User: The target is the transcription factor Pcc1, from the DPANN group: MKFRSKLSVYDDPATLHNVFSPEIEERARSQVSLKKAKGHVEFDIKADDAVAFRATVNSLMKLLLVFEKMKVLADGK

The starting binder is a nanobody: QVQLVETGGGLVQPGGSLRLSCTASGFTVSRHIMTWYRQAPGKQRELVAVILSYGNTTNYTDSVRGRFTISRDNTKNMVYLQMNSLKPEDTAVYYCNVVMFDSWGQGTQVTVSS

Where do they meet?

Model: Numbering each chain sequentially, the nanobody covers a mostly helical target surface: Asn18 to Glu23 with the adjoining loop, and Lys62 to Met70 with the loop beyond. Nonpolar target residues Val19, Leu63, Val66 and Met70 are flanked by charged ones, including Glu23, Glu25 and Lys62. All structures and binding effects here are computed, and only experiments could confirm them. Each variant is compared with the template, the best design so far.

User: What does F27K/S53R/N59P do?

Model: It is predicted to leave stability about unchanged. In CDR1, binder Lys27 gains a salt bridge to target Glu25. In CDR2, Arg53 and Pro59 pack against the target but give up hydrogen bonds to its Val19 and Met70 backbones. Gains and losses may cancel, and the template stays.

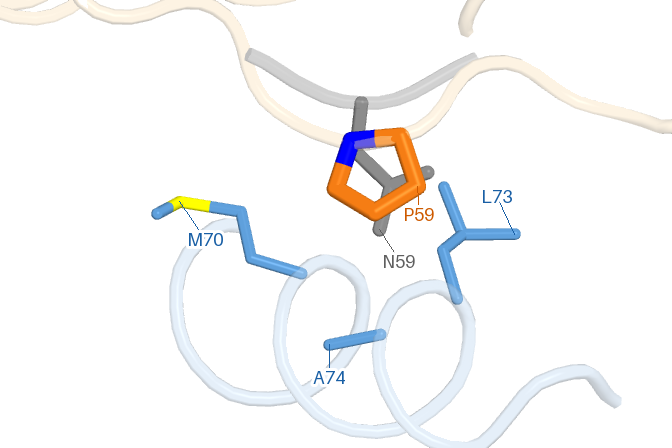
N59P beside target Met70, Leu73 and Ala74, with the old side chain gray, the new one orange and target residues blue. These views use one predicted model apiece and draw its polar contacts as dashes; some don't hold up in repeat predictions, and the text doesn't count them.

User: And V50L/V99Y?

Model: The pair is predicted to destabilize the complex. In the template, CDR2's Val50 touches target Met70, and CDR3's Val99 rests against target Lys62, Leu63 and Val66. Larger side chains may crowd these spots, but the variant has no reliable pose to inspect.

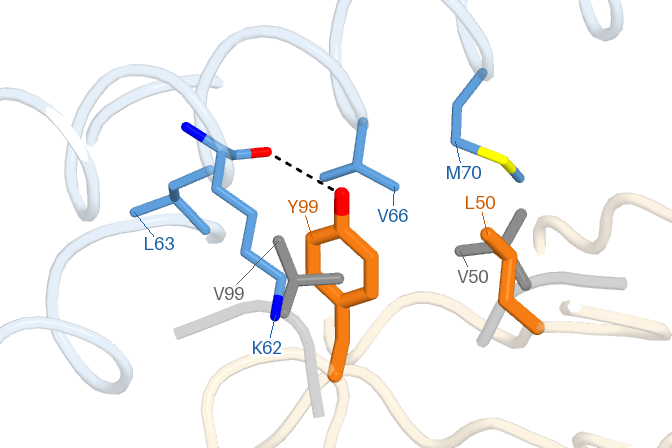
V99Y and V50L with target Lys62, Leu63, Val66 and Met70.

User: How does T35Y/L52V fare?

Model: It is predicted to destabilize the complex, and its placement is uncertain. Binder Thr35, in CDR1, only grazes target Val66, while Leu52, in CDR2, lies against target Val19 and Met70. Tyrosine might be too bulky, or valine too short.

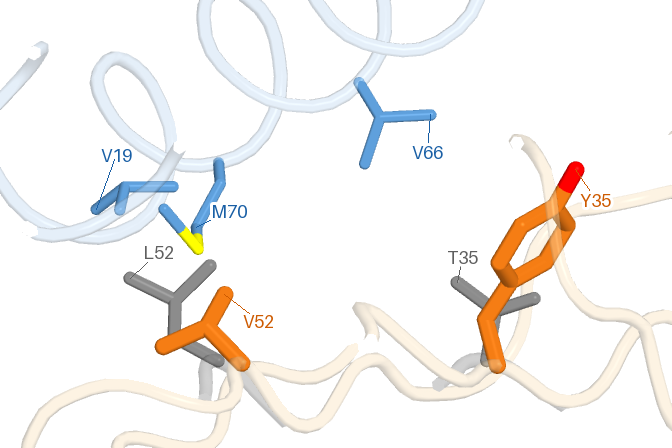
L52V and T35Y with target Val19, Val66 and Met70.

User: What about L52F/Y54F/D102S?

Model: Predicted stability hardly moves, so the template stays. Binder Phe52 keeps target Val19 and exchanges Met70 for Phe67. Phe54 still packs on target Asn18 and Val19, without tyrosine's hydrogen bond. In CDR3, Ser102 replaces a salt bridge to target Lys62 with a hydrogen bond. Retained packing may explain the tolerance.

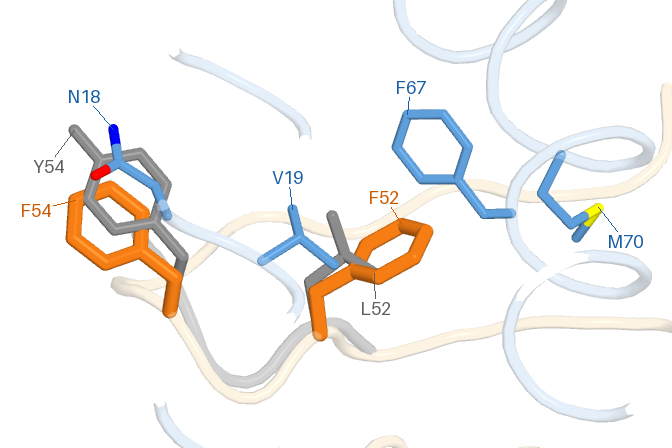
L52F and Y54F with target Asn18, Val19, Phe67 and Met70.

User: What happens with G55K?

Model: The substitution is predicted to be about neutral and is not kept. Neither glycine nor lysine at this CDR2 position makes a lasting target contact.

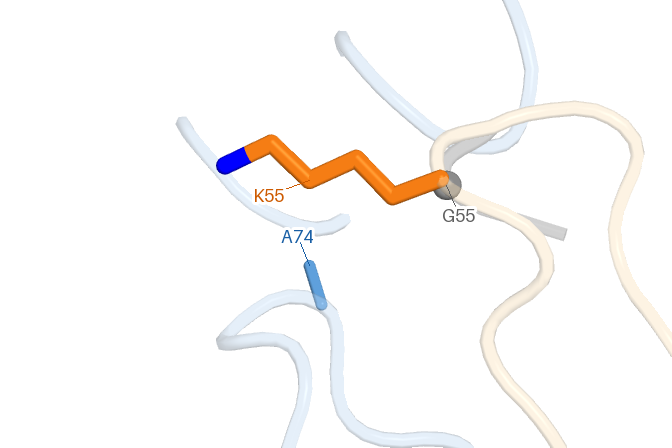
G55K with target Ala74.

User: And R31G/S53D/T58V?

Model: Destabilization is predicted, with no dependable pose. Glycine removes the salt bridge from Arg31, in CDR1, to target Glu25. Aspartate puts a negative charge where binder Ser53 bonds to the target's Val19 backbone. Either could hurt, whereas binder Thr58 has no steady contact to lose.

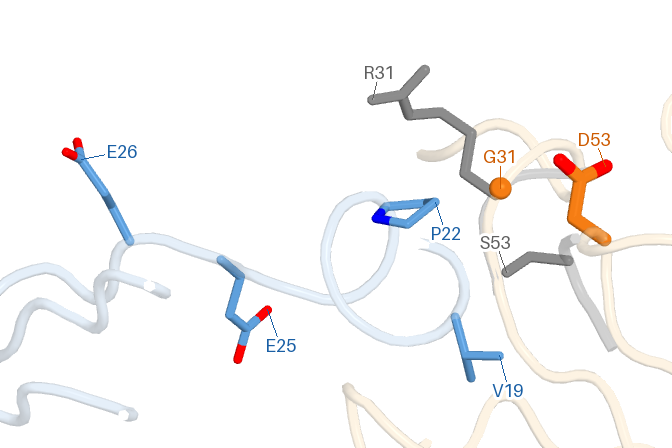
R31G and S53D with target Val19, Pro22, Glu25 and Glu26.

User: What does R31I/V50Y do?

Model: It is predicted to destabilize the complex greatly. Binder Ile31 cannot form the salt bridge to target Glu25, and Tyr50 puts a large ring where valine meets target Met70. Without a trustworthy pose, both explanations remain guesses.

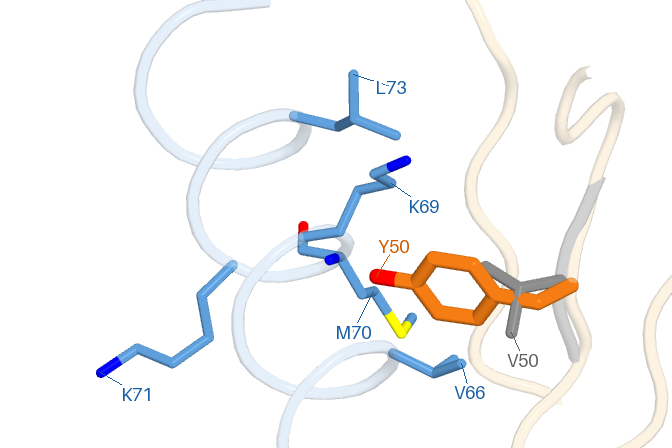
V50Y, laid onto the earlier design's pose, with target Val66, Lys69, Met70 and Leu73.

User: What about N59R?

Model: This substitution is predicted to stabilize the complex greatly, and it becomes the template. Binder Asn59 bonds to the backbone of target Met70 and packs on Met70 and Leu73. Arginine gives up that bond but extends the packing to target Ala74 and Asp75. Its length probably suits this loop, and its charge may complement Asp75, although no salt bridge appears. Binder Arg31 and His32 also gain hydrogen bonds, to the target's Pro22 backbone and Glu25 respectively.

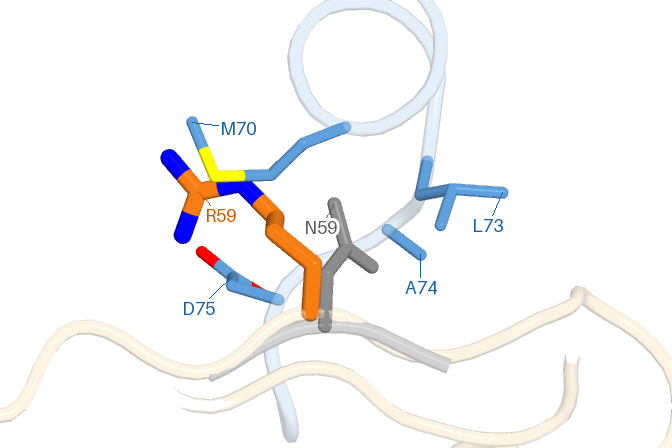
N59R with target Met70, Leu73, Ala74 and Asp75.

User: How does T35V fare?

Model: It is predicted neither to stabilize nor to destabilize the complex appreciably. Binder Val35, like the similarly sized threonine, only brushes target Val66. The template is unchanged.

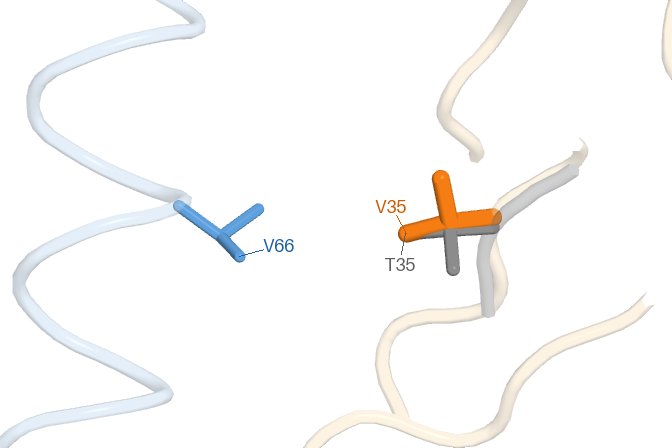
T35V with target Val66.

User: And R31I/R59N?

Model: A large destabilization is predicted. Binder Ile31 loses arginine's hydrogen bonds to the backbone of target Pro22 and Ile24. Asn59 regains its bond to target Met70 but leaves Leu73, Ala74 and Asp75. The binder shifts, and its His32 loses target Glu25, suggesting weaker anchoring at both ends.

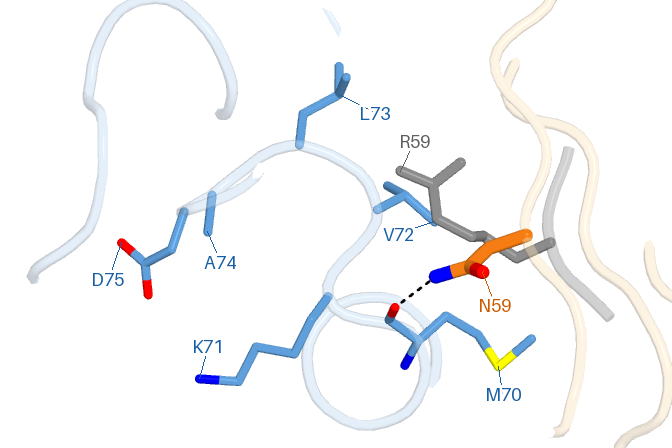
R59N with target Met70, Val72, Leu73, Ala74 and Asp75.

User: What happens with R59M/V99Q/M100T?

Model: Together they are predicted to destabilize the complex severely, leaving no credible pose. Binder position 59 loses its charge, 99 turns polar beside target Leu63 and Val66, and 100, in CDR3, shortens where methionine packs on target Ser59 and Leu63. Their effects cannot be separated.

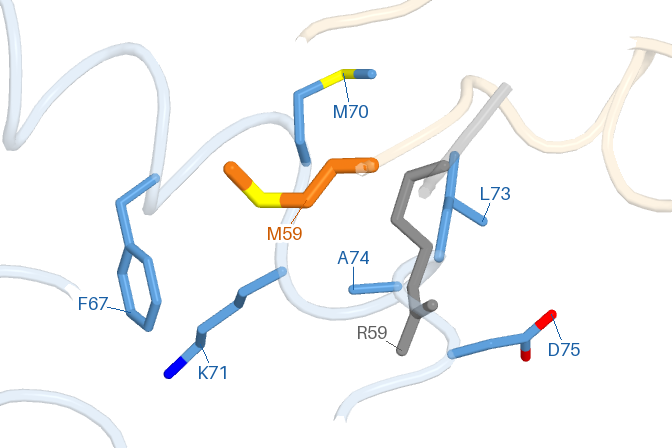
R59M with target Met70, Leu73, Ala74 and Asp75.

User: What about T35V/M100Y?

Model: The variant is predicted to stabilize the complex, and both substitutions enter the template. Binder Tyr100 keeps methionine's backbone hydrogen bond to target Ser59 and its packing on Ser59 and Leu63, while also reaching target Arg27. Binder Arg31 adds contacts with target Glu23 and Glu25. Since T35V alone is about neutral, the broad ring probably supplies the gain.

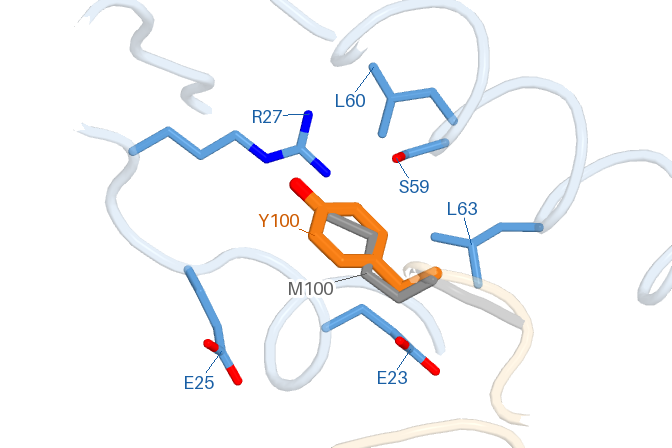
M100Y with target Arg27, Ser59 and Leu63.

User: And R31S/R59D/Y100L?

Model: This variant is predicted to destabilize the complex strongly. Binder Ser31 loses arginine's hydrogen bonds and its salt bridge to target Glu25. Asp59 retains only target Met70, perhaps repelled by Asp75, and Leu100 retains only target Leu63. Three contact points shrink at once, so none can be singled out.

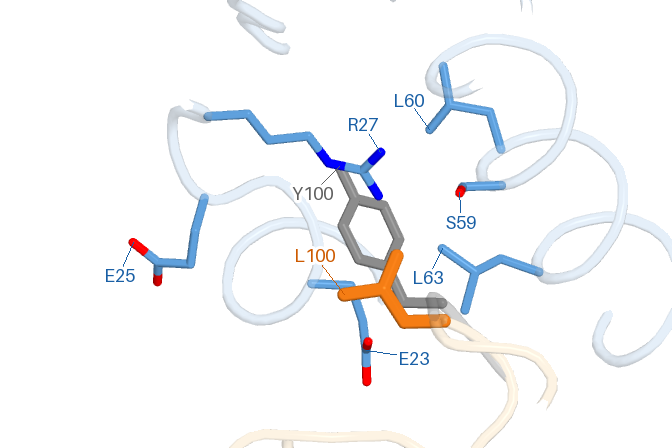
Y100L with target Arg27, Ser59 and Leu63.

User: What does G55K/T57I/V99P do?

Model: It is predicted to stabilize the complex, and all three carry forward. Binder Lys55 and Ile57, in CDR2, make no steady target contact, and Pro99 touches target Lys62, Leu63 and Val66 just as valine does. These contacts do not explain the gain. Proline might stiffen CDR3, where Tyr100 now also reaches target Glu23, but its effect is not isolated.

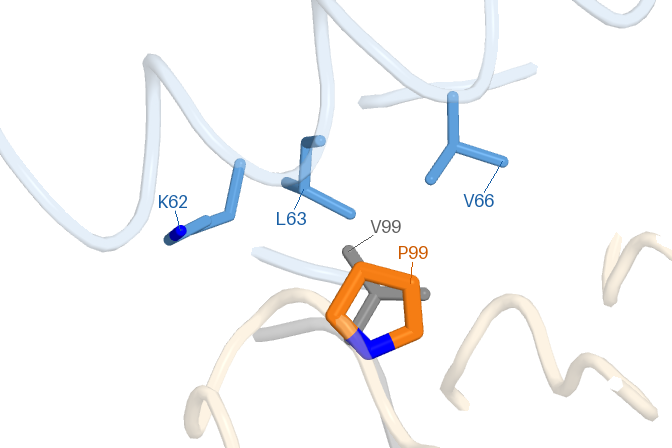
V99P with target Lys62, Leu63 and Val66.

User: How does V50Y fare alone?

Model: The prediction is a large destabilization. Binder Val50 now sits against target Val66, whereas tyrosine meets Met70 instead. Binder Arg59 loses Met70, framework Tyr60 loses its backbone bond to target Ala74, and the salt bridge from Arg31 to target Glu25 breaks. The ring seems too large to fit without disturbing other contacts.

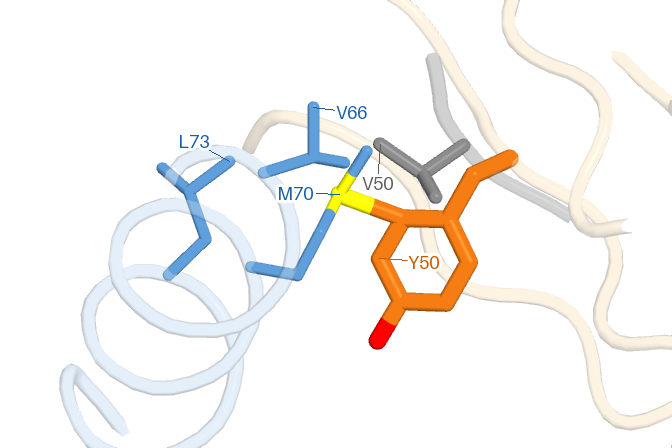
V50Y with target Val66, Met70 and Leu73.

User: And L52F/Y54P/D102N?

Model: The three are predicted to destabilize the complex sharply. Binder Phe52 adds target Val19 to its Met70 contact, but Pro54 gives up tyrosine's hydrogen bond to target Asn18 and its packing on Asn18 and Val19. Asn102 loses the salt bridge to target Lys62. The earlier variant with Phe52 and an uncharged residue at 102 is about neutral, so proline is the likeliest cause.

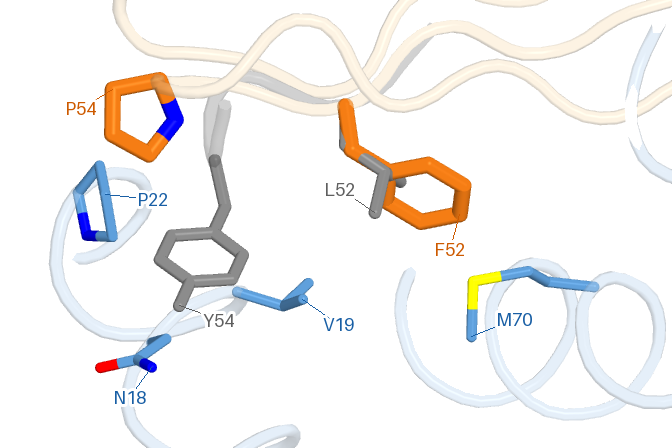
L52F and Y54P with target Asn18, Val19, Pro22 and Met70.

User: What about Y54K?

Model: It is predicted to destabilize the complex. Binder Lys54 touches target Pro22 and abandons Asn18 and Val19. Because phenylalanine is tolerated here in an earlier combination, the ring's packing probably matters more than its hydroxyl.

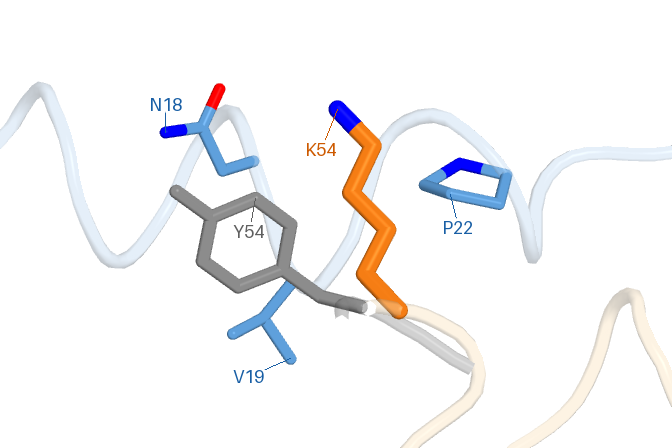
Y54K with target Asn18, Val19 and Pro22.

User: What happens with R59N/Y100V?

Model: The pair is predicted to destabilize the complex. Binder Asn59 bonds to the target's Met70 backbone but falls short of Ala74 and Asp75. Val100 keeps its backbone bond to target Ser59 and its packing on Leu63, yet loses Glu23 and Arg27. Both shorter side chains cover less target, and both may contribute.

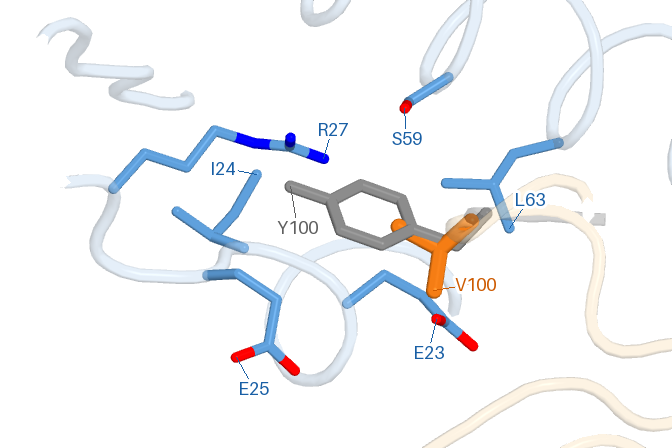
Y100V with target Glu23, Arg27, Ser59 and Leu63.

User: Which design is best overall?

Model: The template carrying T35V/G55K/T57I/N59R/V99P/M100Y is predicted to form a far more stable complex than the start, with a confidently modelled interface.

Its sequence is: QVQLVETGGGLVQPGGSLRLSCTASGFTVSRHIMVWYRQAPGKQRELVAVILSYKNITRYTDSVRGRFTISRDNTKNMVYLQMNSLKPEDTAVYYCNVPYFDSWGQGTQVTVSS

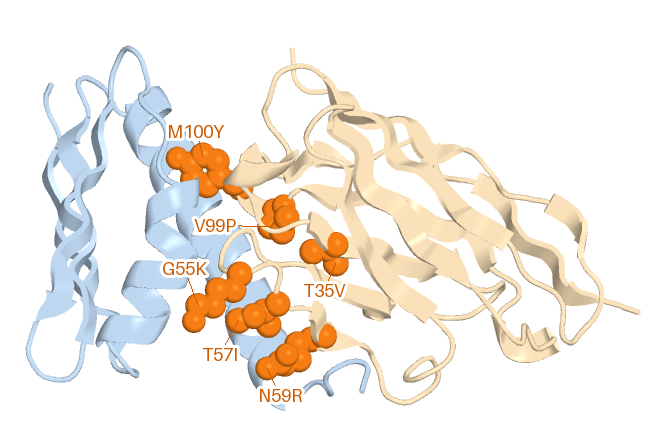
The whole final complex, with the target pale blue, the binder pale orange and side chains that differ from the start as orange spheres.

User: What does this target want from a binder?

Model: The predictions most clearly favor arginine at binder position 59, stretching from target Met70 to Asp75. They also favor tyrosine at 100, spanning target Glu23, Arg27, Ser59 and Leu63, and an aromatic ring at 54 over target Asn18 and Val19. Binder Arg31 and His32 appear to anchor the target's Pro22 to Glu25 stretch, though neither is changed alone.

Against the target's nonpolar Leu63, Val66 and Met70, the predictions favor compact side chains: valine at binder position 50 and proline or valine at 99. Position 52 appears to accept leucine or phenylalanine. Binder Asp102 pairs with target Lys62 but seems replaceable by serine, and position 55 tolerates lysine.

They disfavor tyrosine at binder position 50, lysine or probably proline at 54, and combinations that remove Arg31 or shorten both Arg59 and Tyr100.